# Nanobody substitutions against a cupin barrel

The surface this nanobody covers is a patch of strands and loops that mixes acidic, small polar and hydrophobic side chains. It belongs to a cupin 2 barrel domain-containing protein from Fimbriimonas ginsengisoli, or possibly one domain of it. All structures and binding outcomes here are computational estimates, and none has been measured.

Target sequence: MTLLVWRPSEGIAEHVNEEMDVLVVGFAGEGLISIDDENHSVNAGQAILIPKGSKRSILALDGGFSHLNVHQRRKRLMPGLGTDSWKNRVLP

Starting nanobody: QVQLQESGGGLVQPGGSLRLSCAASGDFFRILQSGWYRQAPGHQRELVAVKLSESNSYYTESVKGRFTISRDNARKMVYLQMNSLKPEDTAVYYCNALVQLDPDDPDDQAYYWGQGTQVTVSS

Co-folded model of the target and the binder:
Amino acid sequence: MTLLVWRPSEGIAEHVNEEMDVLVVGFAGEGLISIDDENHSVNAGQAILIPKGSKRSILALDGGFSHLNVHQRRKRLMPGLGTDSWKNRVLP
Amino acid sequence: QVQLQESGGGLVQPGGSLRLSCAASGDFFRILQSGWYRQAPGHQRELVAVKLSESNSYYTESVKGRFTISRDNARKMVYLQMNSLKPEDTAVYYCNALVQLDPDDPDDQAYYWGQGTQVTVSS
Repeated sequence: MTLLVWRPSEGIAEHVNEEMDVLVVGFAGEGLISIDDENHSVNAGQAILIPKGSKRSILALDGGFSHLNVHQRRKRLMPGLGTDSWKNRVLP
Repeated sequence: QVQLQESGGGLVQPGGSLRLSCAASGDFFRILQSGWYRQAPGHQRELVAVKLSESNSYYTESVKGRFTISRDNARKMVYLQMNSLKPEDTAVYYCNALVQLDPDDPDDQAYYWGQGTQVTVSS
């Protein structure tokens, strides 16, 4: 797990991670997370799964953004979460 | 080593248009991400628009459909076209950019901010 804290207007530019899925868990502020050109807002208490191989970026919005990154084995992290792809899903 | 300079601000009537420009100068390879922020007196700076990649832009809700961010990488310019301006758009507008400094090192990146340009929309 990696803890990341961003000041407003800062973050990670668009890139690809070919190796692992990443679960992004917000715990303070609000982040704009782009996955394959789809923009998602992630607030404190929300999470989104970023599938390996996707184009992604993270930008902290006006209050900053603090989050954890968890590299996940799919069957262990999200058992029973929906029958569709759980990529690009913001969890309440 | 990199400087951003905004221009194109001014006084305009409600319903009018302005085009803000942001010139990036100095020793850098390319712009990776660029944005426009604004700050009115007594308020926190807020995001207006950001070019997240060549194919992806994000706008704050209050400007969607009225403002357009664009970028000219060859000229190292970032633009904000502002149409249908309203008094609540009155603010100092700042550009920022995340740039890649060295073409051979994609992790050599830094954020830069401009000094701001005033936009006043008054009846």

Numbering runs sequentially along each chain rather than by an antibody scheme. At the start, the binder's CDR2 loop meets target E14, L32, S34, D37, N39 and L59, while CDR3 and the framework cover target S9 to G11. The framework also reaches target D62. Every substitution is in the binder, and each variant is built on and compared with the running best, initially the starting nanobody.

## 1. Y58M

Binder Y58, in CDR2, rests against target L32. What happens with methionine in its place?

Prediction: The calculation strongly disfavors it. No reliable binding arrangement emerges, so there are no new contacts to interpret. A long, flexible side chain may settle poorly here, even a hydrophobic one.

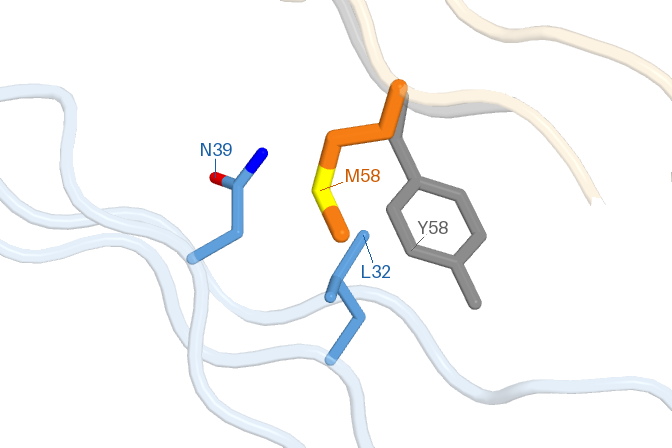
Y58M is laid onto the earlier pose beside target L32 and N39, with the old side chain gray, the new one orange and target residues blue. In every panel, a dashed line is a polar contact in that particular model; the text goes by what most predictions agree on, which may be fewer bonds.

## 2. L32K

Binder L32, in CDR1, only grazes target A13. How does lysine compare?

Prediction: L32K is a better predicted binder and becomes the running best. Lysine also just brushes target A13, so contacts do not explain the gain. Its amine may suit the acidic surroundings, although no salt bridge appears.

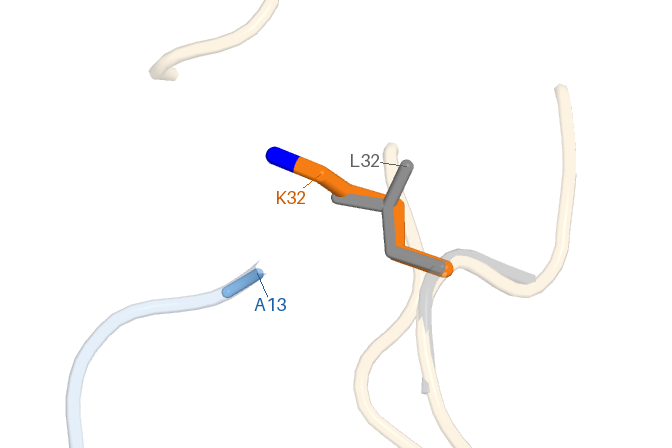
L32K is shown with target A13.

## 3. N56R/Y111W

Binder N56, in CDR2, hydrogen-bonds to target S34 and N39 and lies against target D37. Binder Y111, in CDR3, leans on target E10 and bonds to the target G11 backbone. What follows from enlarging both?

Prediction: The pair scores far below the running best, and its placement is uncertain. Either substitution could disrupt a close polar fit, but their effects cannot be separated.

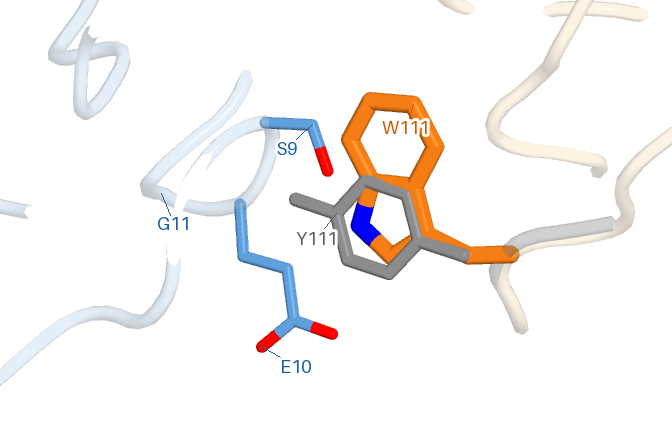
Y111W is laid onto the earlier pose near target S9, E10 and G11.

## 4. L52A/N96Y

Binder L52, in CDR2, contacts target L32, and binder N96, in CDR3, lightly touches target S9. What if the first shrinks and the second grows?

Prediction: This is a much poorer predicted binder, with no dependable pose. Alanine removes hydrophobic surface and tyrosine might crowd its neighbors; either could be responsible.

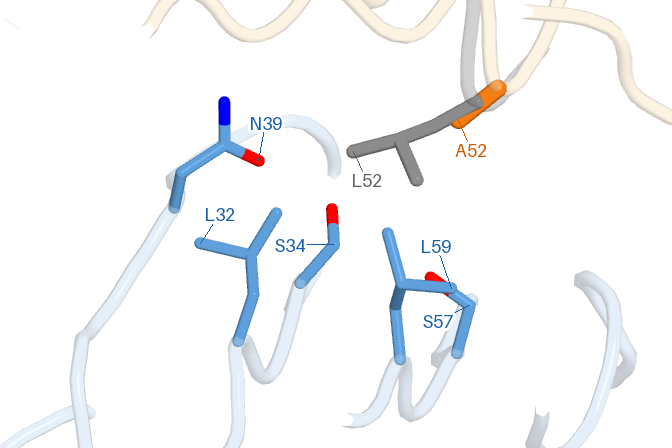
L52A is laid onto the earlier pose near target L32, S34, N39, S57 and L59.

## 5. Y58R

Binder Y58 still lies on target L32. How does arginine fare there?

Prediction: It is heavily disfavored by the calculation, which cannot place the binder with confidence. Like methionine, arginine is long and flexible, and it also brings a charge next to a leucine, a plausibly poor match.

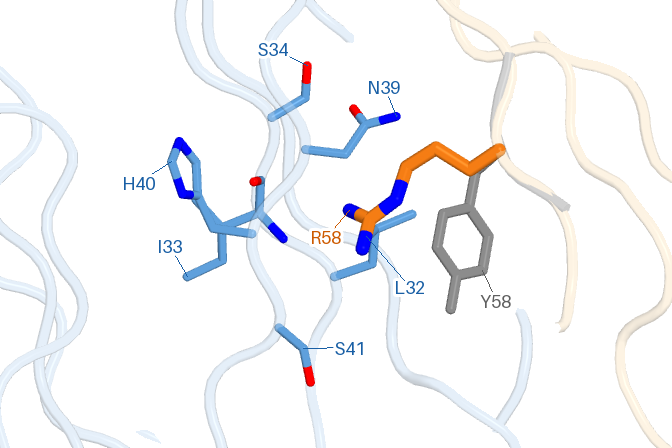
Y58R is laid onto the earlier pose near target L32, S34, N39 and neighboring residues.

## 6. N56H

Binder N56 bonds to target S34 and N39 while touching target D37. What does histidine do in that position?

Prediction: The modelled interaction gets much weaker. Histidine lies against target D37 and N39, bonding to the backbone of the former and also to the latter. The bond to target S34 disappears, as does a backbone bond from binder S57 to target N39. The ring probably cannot reproduce the geometry of asparagine's amide.

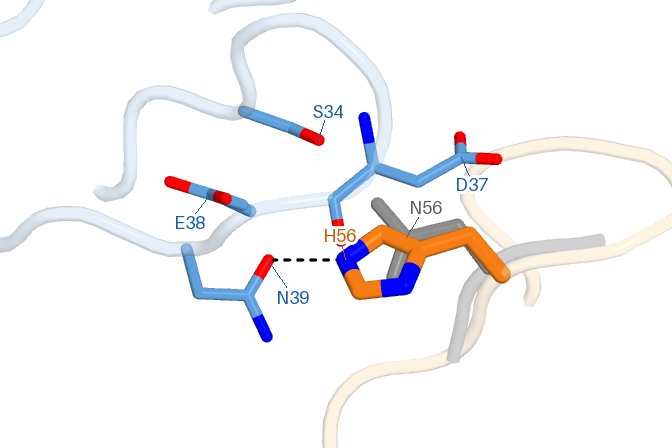
N56H is shown with target S34, D37, E38 and N39.

## 7. N96D

Binder N96 makes only a glancing contact with target S9. What is the effect of turning its amide into an acid?

Prediction: N96D scores far below the running best and yields no trustworthy pose. The shape hardly changes, so the likely cost is the negative charge, with target E10 nearby, or the loss of a hydrogen-bond donor.

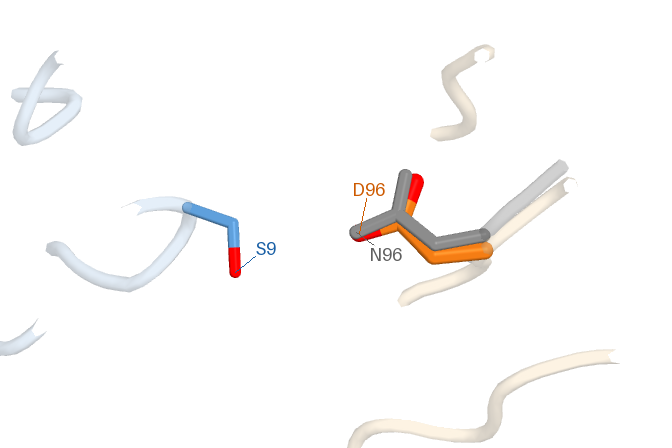
N96D is shown with target S9.

## 8. D108A

Binder D108, in CDR3, has no lasting contact with the target. What comes of replacing it with alanine?

Prediction: The modelled interaction gets much stronger, and D108A joins L32K in the running best. Alanine makes no steady contact either, but its neighbors do: binder L98 now meets target A13, binder P106 meets target H15, and binder Q109 bonds to the target G11 backbone. Binder L52 leaves target L32. Removing an acid may let this aspartate-rich loop reshape or approach an acidic surface more easily.

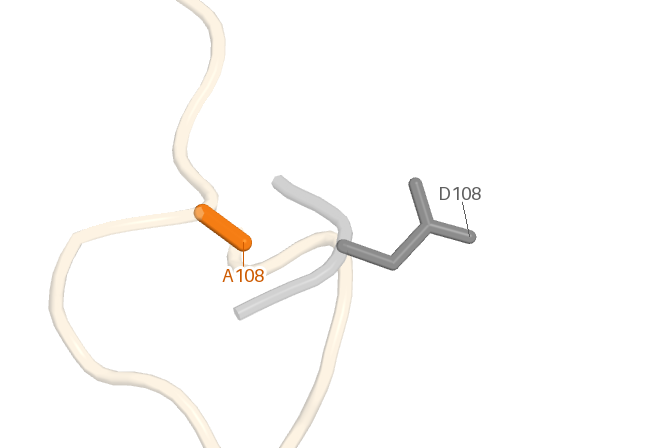
D108A is shown with the old binder laid onto the new pose and no target residue close enough to draw.

## 9. L98H/D107W

In CDR3, binder L98 rests on target A13, and binder D107 skims target I12. How do histidine and tryptophan compare?

Prediction: The calculation favors the pair, and both are carried into the running best. H98 bonds to the target S9 backbone and lies against target E10. W107 spreads over target L4, W6 and I12, although binder S57 loses its backbone bond to target N39. Covering a hydrophobic patch, shedding an acid and adding a polar contact could all help; neither substitution is tested alone.

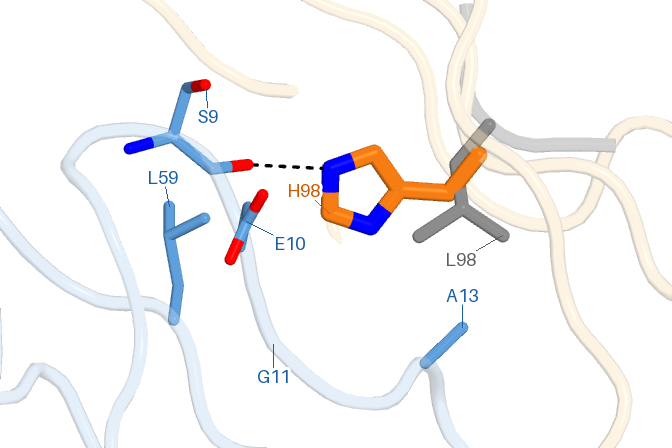
L98H is shown with target S9, E10, G11, A13 and L59.

## 10. S34A/W107D

Binder S34, in CDR1, makes no consistent target contact, whereas binder W107 covers target L4, W6 and I12. What happens with alanine at the first and aspartate back at the second?

Prediction: The result is a far poorer predicted binder. Neither new residue holds a contact. Binder H98 lets go of target S9 and E10, and binder P106 of target H15, while binder L52 returns to target L32. Uncovering the hydrophobic patch is the likeliest cause, though S34A may contribute.

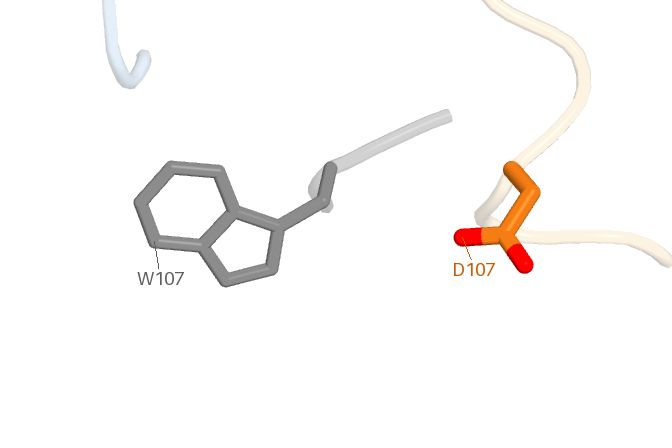
W107D is shown with the old binder laid onto the new pose and no target residue near enough to draw.

## 11. Q109E

Binder Q109, in CDR3, bonds to the target G11 backbone and presses against target I12. How does glutamate perform?

Prediction: It scores far below the running best. Glutamate loses both contacts, binder H98 disengages from target S9 and E10, and binder S53 switches its hydrogen bond from target D37 to E14. A carboxylate cannot donate a hydrogen bond as an amide can, and nearby target acids may repel it.

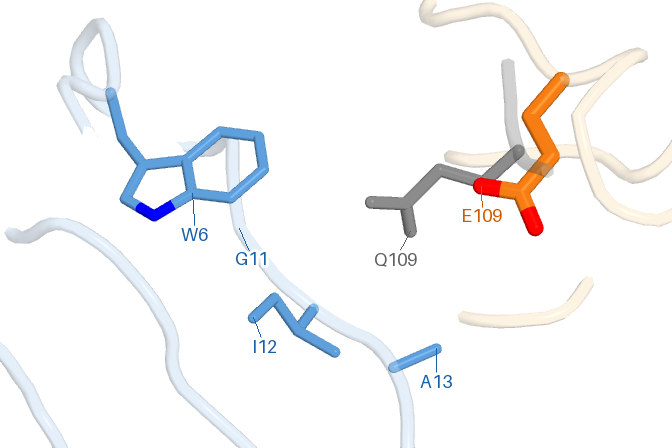
Q109E is shown with target W6, G11, I12 and A13.

## 12. K32L

Binder K32 now sits against target A13. What does restoring leucine do?

Prediction: The modelled interaction gets weaker. Leucine still contacts target A13, and binder L52 regains target L32, but binder S53 loses its bond to target D37 and binder H98 loses target S9 and E10. Lysine may help indirectly, by supporting the overall seating of the binder.

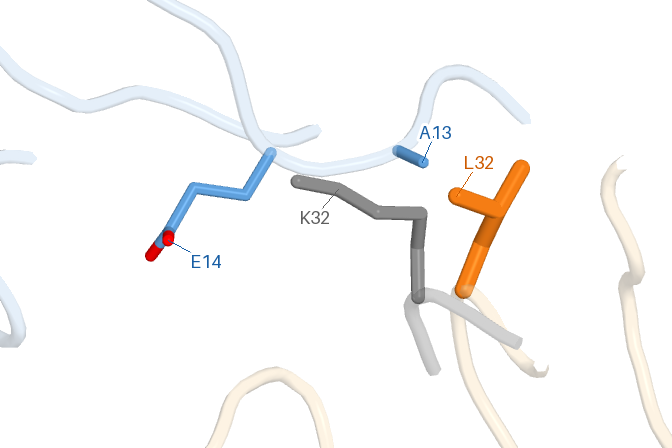
K32L is shown with target A13 and E14.

## 13. Y58L/Y111S

Binder Y58 touches target L32, and binder Y111 engages target E10 and the G11 backbone. What if both rings give way to smaller side chains?

Prediction: The pair is disfavored by the calculation. L58 keeps the contact with target L32, whereas S111 no longer reaches the target steadily. That points toward position 111, without isolating it.

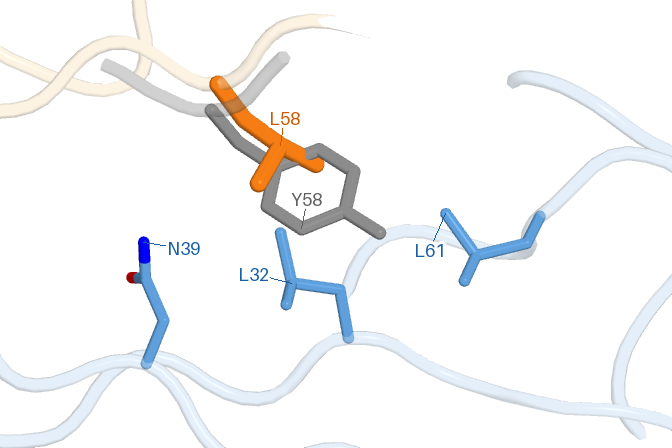
Y58L is shown with target L32, N39 and L61.

## 14. P106V/Y111I

Binder P106 lies on target H15, and binder Y111 both leans on target E10 and bonds to the G11 backbone. How do two branched hydrophobic residues compare?

Prediction: The variant scores about level with the running best, which stays unchanged. V106 retains target H15, and I111 retains target E10 without the backbone bond. Packing may matter more than that bond, though the substitutions could offset each other.

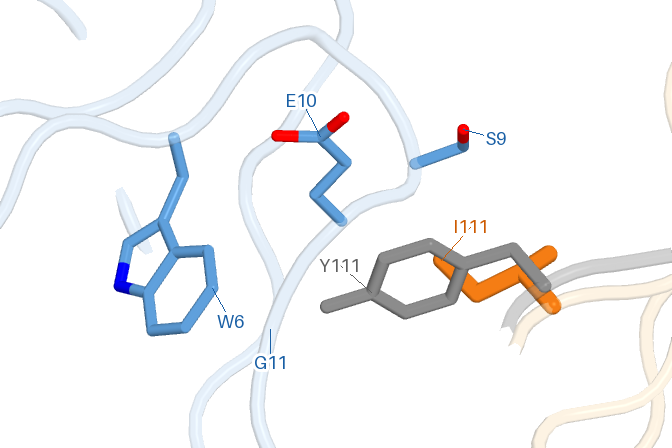
Y111I is shown with target W6, S9, E10 and G11.

## 15. K32R

Binder K32 contacts target A13. What changes when arginine supplies the positive charge?

Prediction: K32R is a poorer predicted binder. Arginine keeps target A13 and adds a bond to the target E14 backbone, while binder L52 picks up target L59. As with leucine, however, binder S53 loses target D37 and binder H98 loses target S9 and E10. Charge alone seems insufficient, and lysine's slimmer tip may fit better.

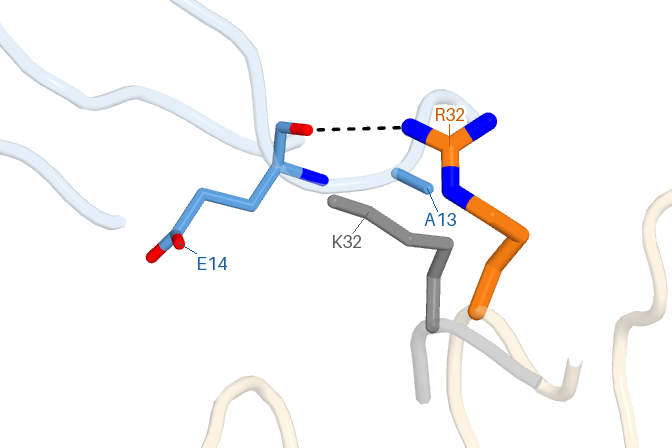
K32R is shown with target A13 and E14.

## 16. Y58S

Binder Y58 rests on target L32. What is the effect of a small serine?

Prediction: The modelled interaction is essentially unchanged, and the running best keeps tyrosine. Serine only brushes target L32 and N39. Binder Q44 gains a bond to the target D62 backbone, while binder S53 loses its bond to target D37. The ring appears dispensable here, although methionine and arginine were tried before CDR3 changed, so the comparison is imperfect.

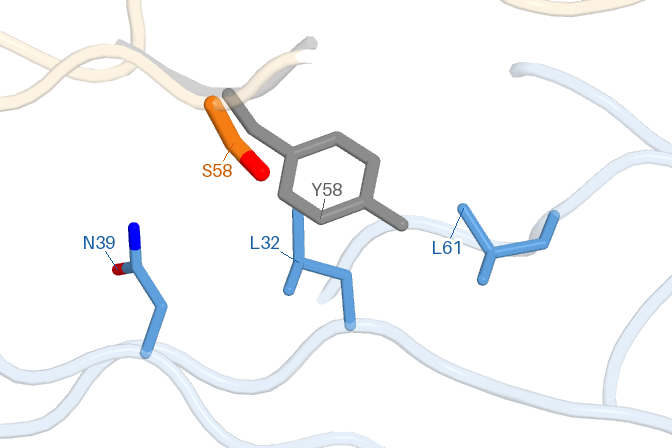
Y58S is shown with target L32, N39 and L61.

## 17. N56R/Y58Q

Binder N56 bonds to target S34 and N39, and binder Y58 contacts target L32. How do arginine and glutamine fare together?

Prediction: They score far below the running best, with no settled pose. Both are suspects, since one removes asparagine's compact amide and the other puts another long, flexible side chain at position 58.

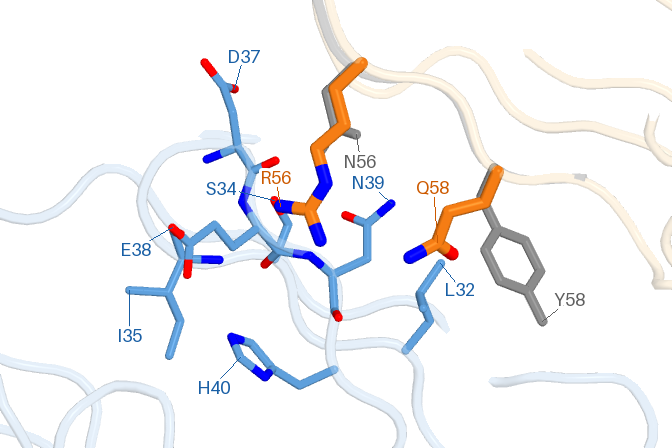
N56R/Y58Q is laid onto the earlier pose near target L32, S34, D37, N39 and their neighbors.

## 18. N56Y

Binder N56 links target S34 and N39 alongside target D37. What does tyrosine make of this site?

Prediction: The calculation disfavors it. Tyrosine lies against target D37 and N39 and still bonds to N39, but like histidine it misses target S34. Added ring contact apparently does not make up for that bond.

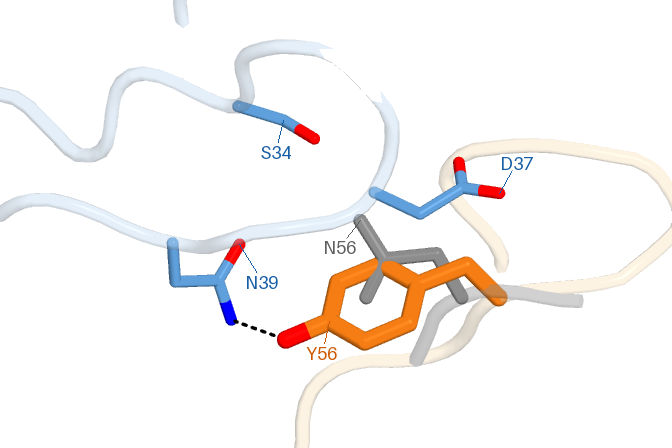
N56Y is shown with target S34, D37 and N39.

## 19. N56S/Q109E

Binder N56 bonds to target S34 and N39, while binder Q109 engages the target G11 backbone and I12. What follows from serine and glutamate at these positions?

Prediction: The modelled interaction gets far weaker, and no reliable pose is found. Q109E alone already carries a large penalty, so this says little about serine at position 56.

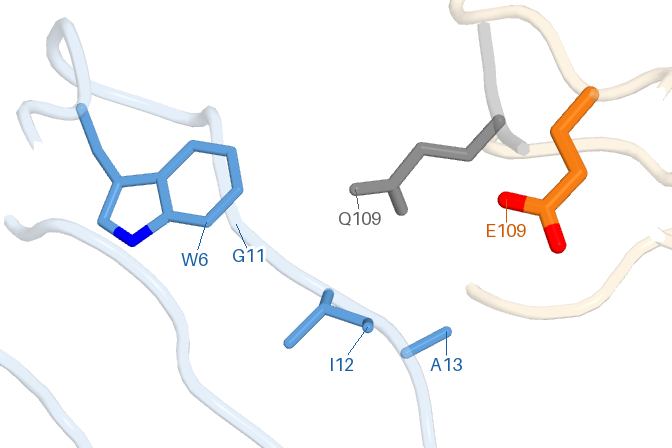
Q109E is laid onto the earlier pose near target W6, G11, I12 and A13.

## What the target wants from a binder

The overall best is variant 9, carrying L32K/L98H/D107W/D108A. It is a far better predicted binder than the start, with a confidently modelled interface.

Final nanobody: QVQLQESGGGLVQPGGSLRLSCAASGDFFRIKQSGWYRQAPGHQRELVAVKLSESNSYYTESVKGRFTISRDNARKMVYLQMNSLKPEDTAVYYCNAHVQLDPDDPWAQAYYWGQGTQVTVSS

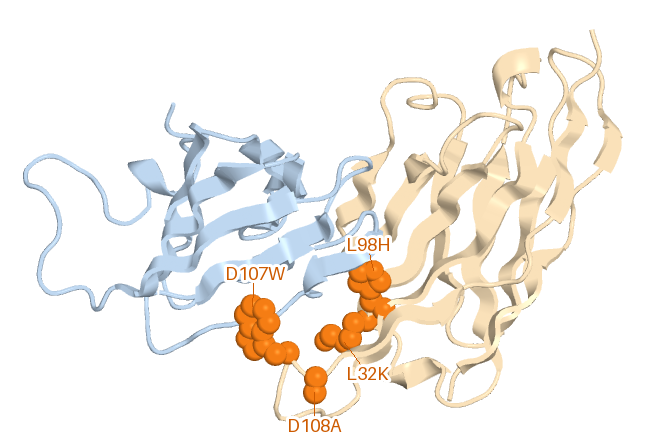
The whole final complex shows the target in pale blue, the binder in pale orange and the side chains that differ from the start as orange spheres.

The predictions favor compact amides at binder N56, which bridges target S34 and N39, and at binder Q109, which meets target G11 and I12. They also favor a large hydrophobic residue at binder position 107, over target L4, W6 and I12, together with H98 beside target S9 and E10, though these are never separated. Binder position 32 prefers lysine to leucine or arginine.

Binder positions 106 and 111 accept hydrophobic replacements together, provided, it seems, that they still reach target H15 and E10. Position 58 tolerates tyrosine or serine. Binder Y37 and W113 on target S9, V50 on target L59, and L47 at target D62 complete much of the interface but are untested.

The calculations argue against rings at binder position 56, long flexible side chains at 58, and above all acids in CDR3 at 96, 108, 109 and probably 107, even where the residue hardly touches the target.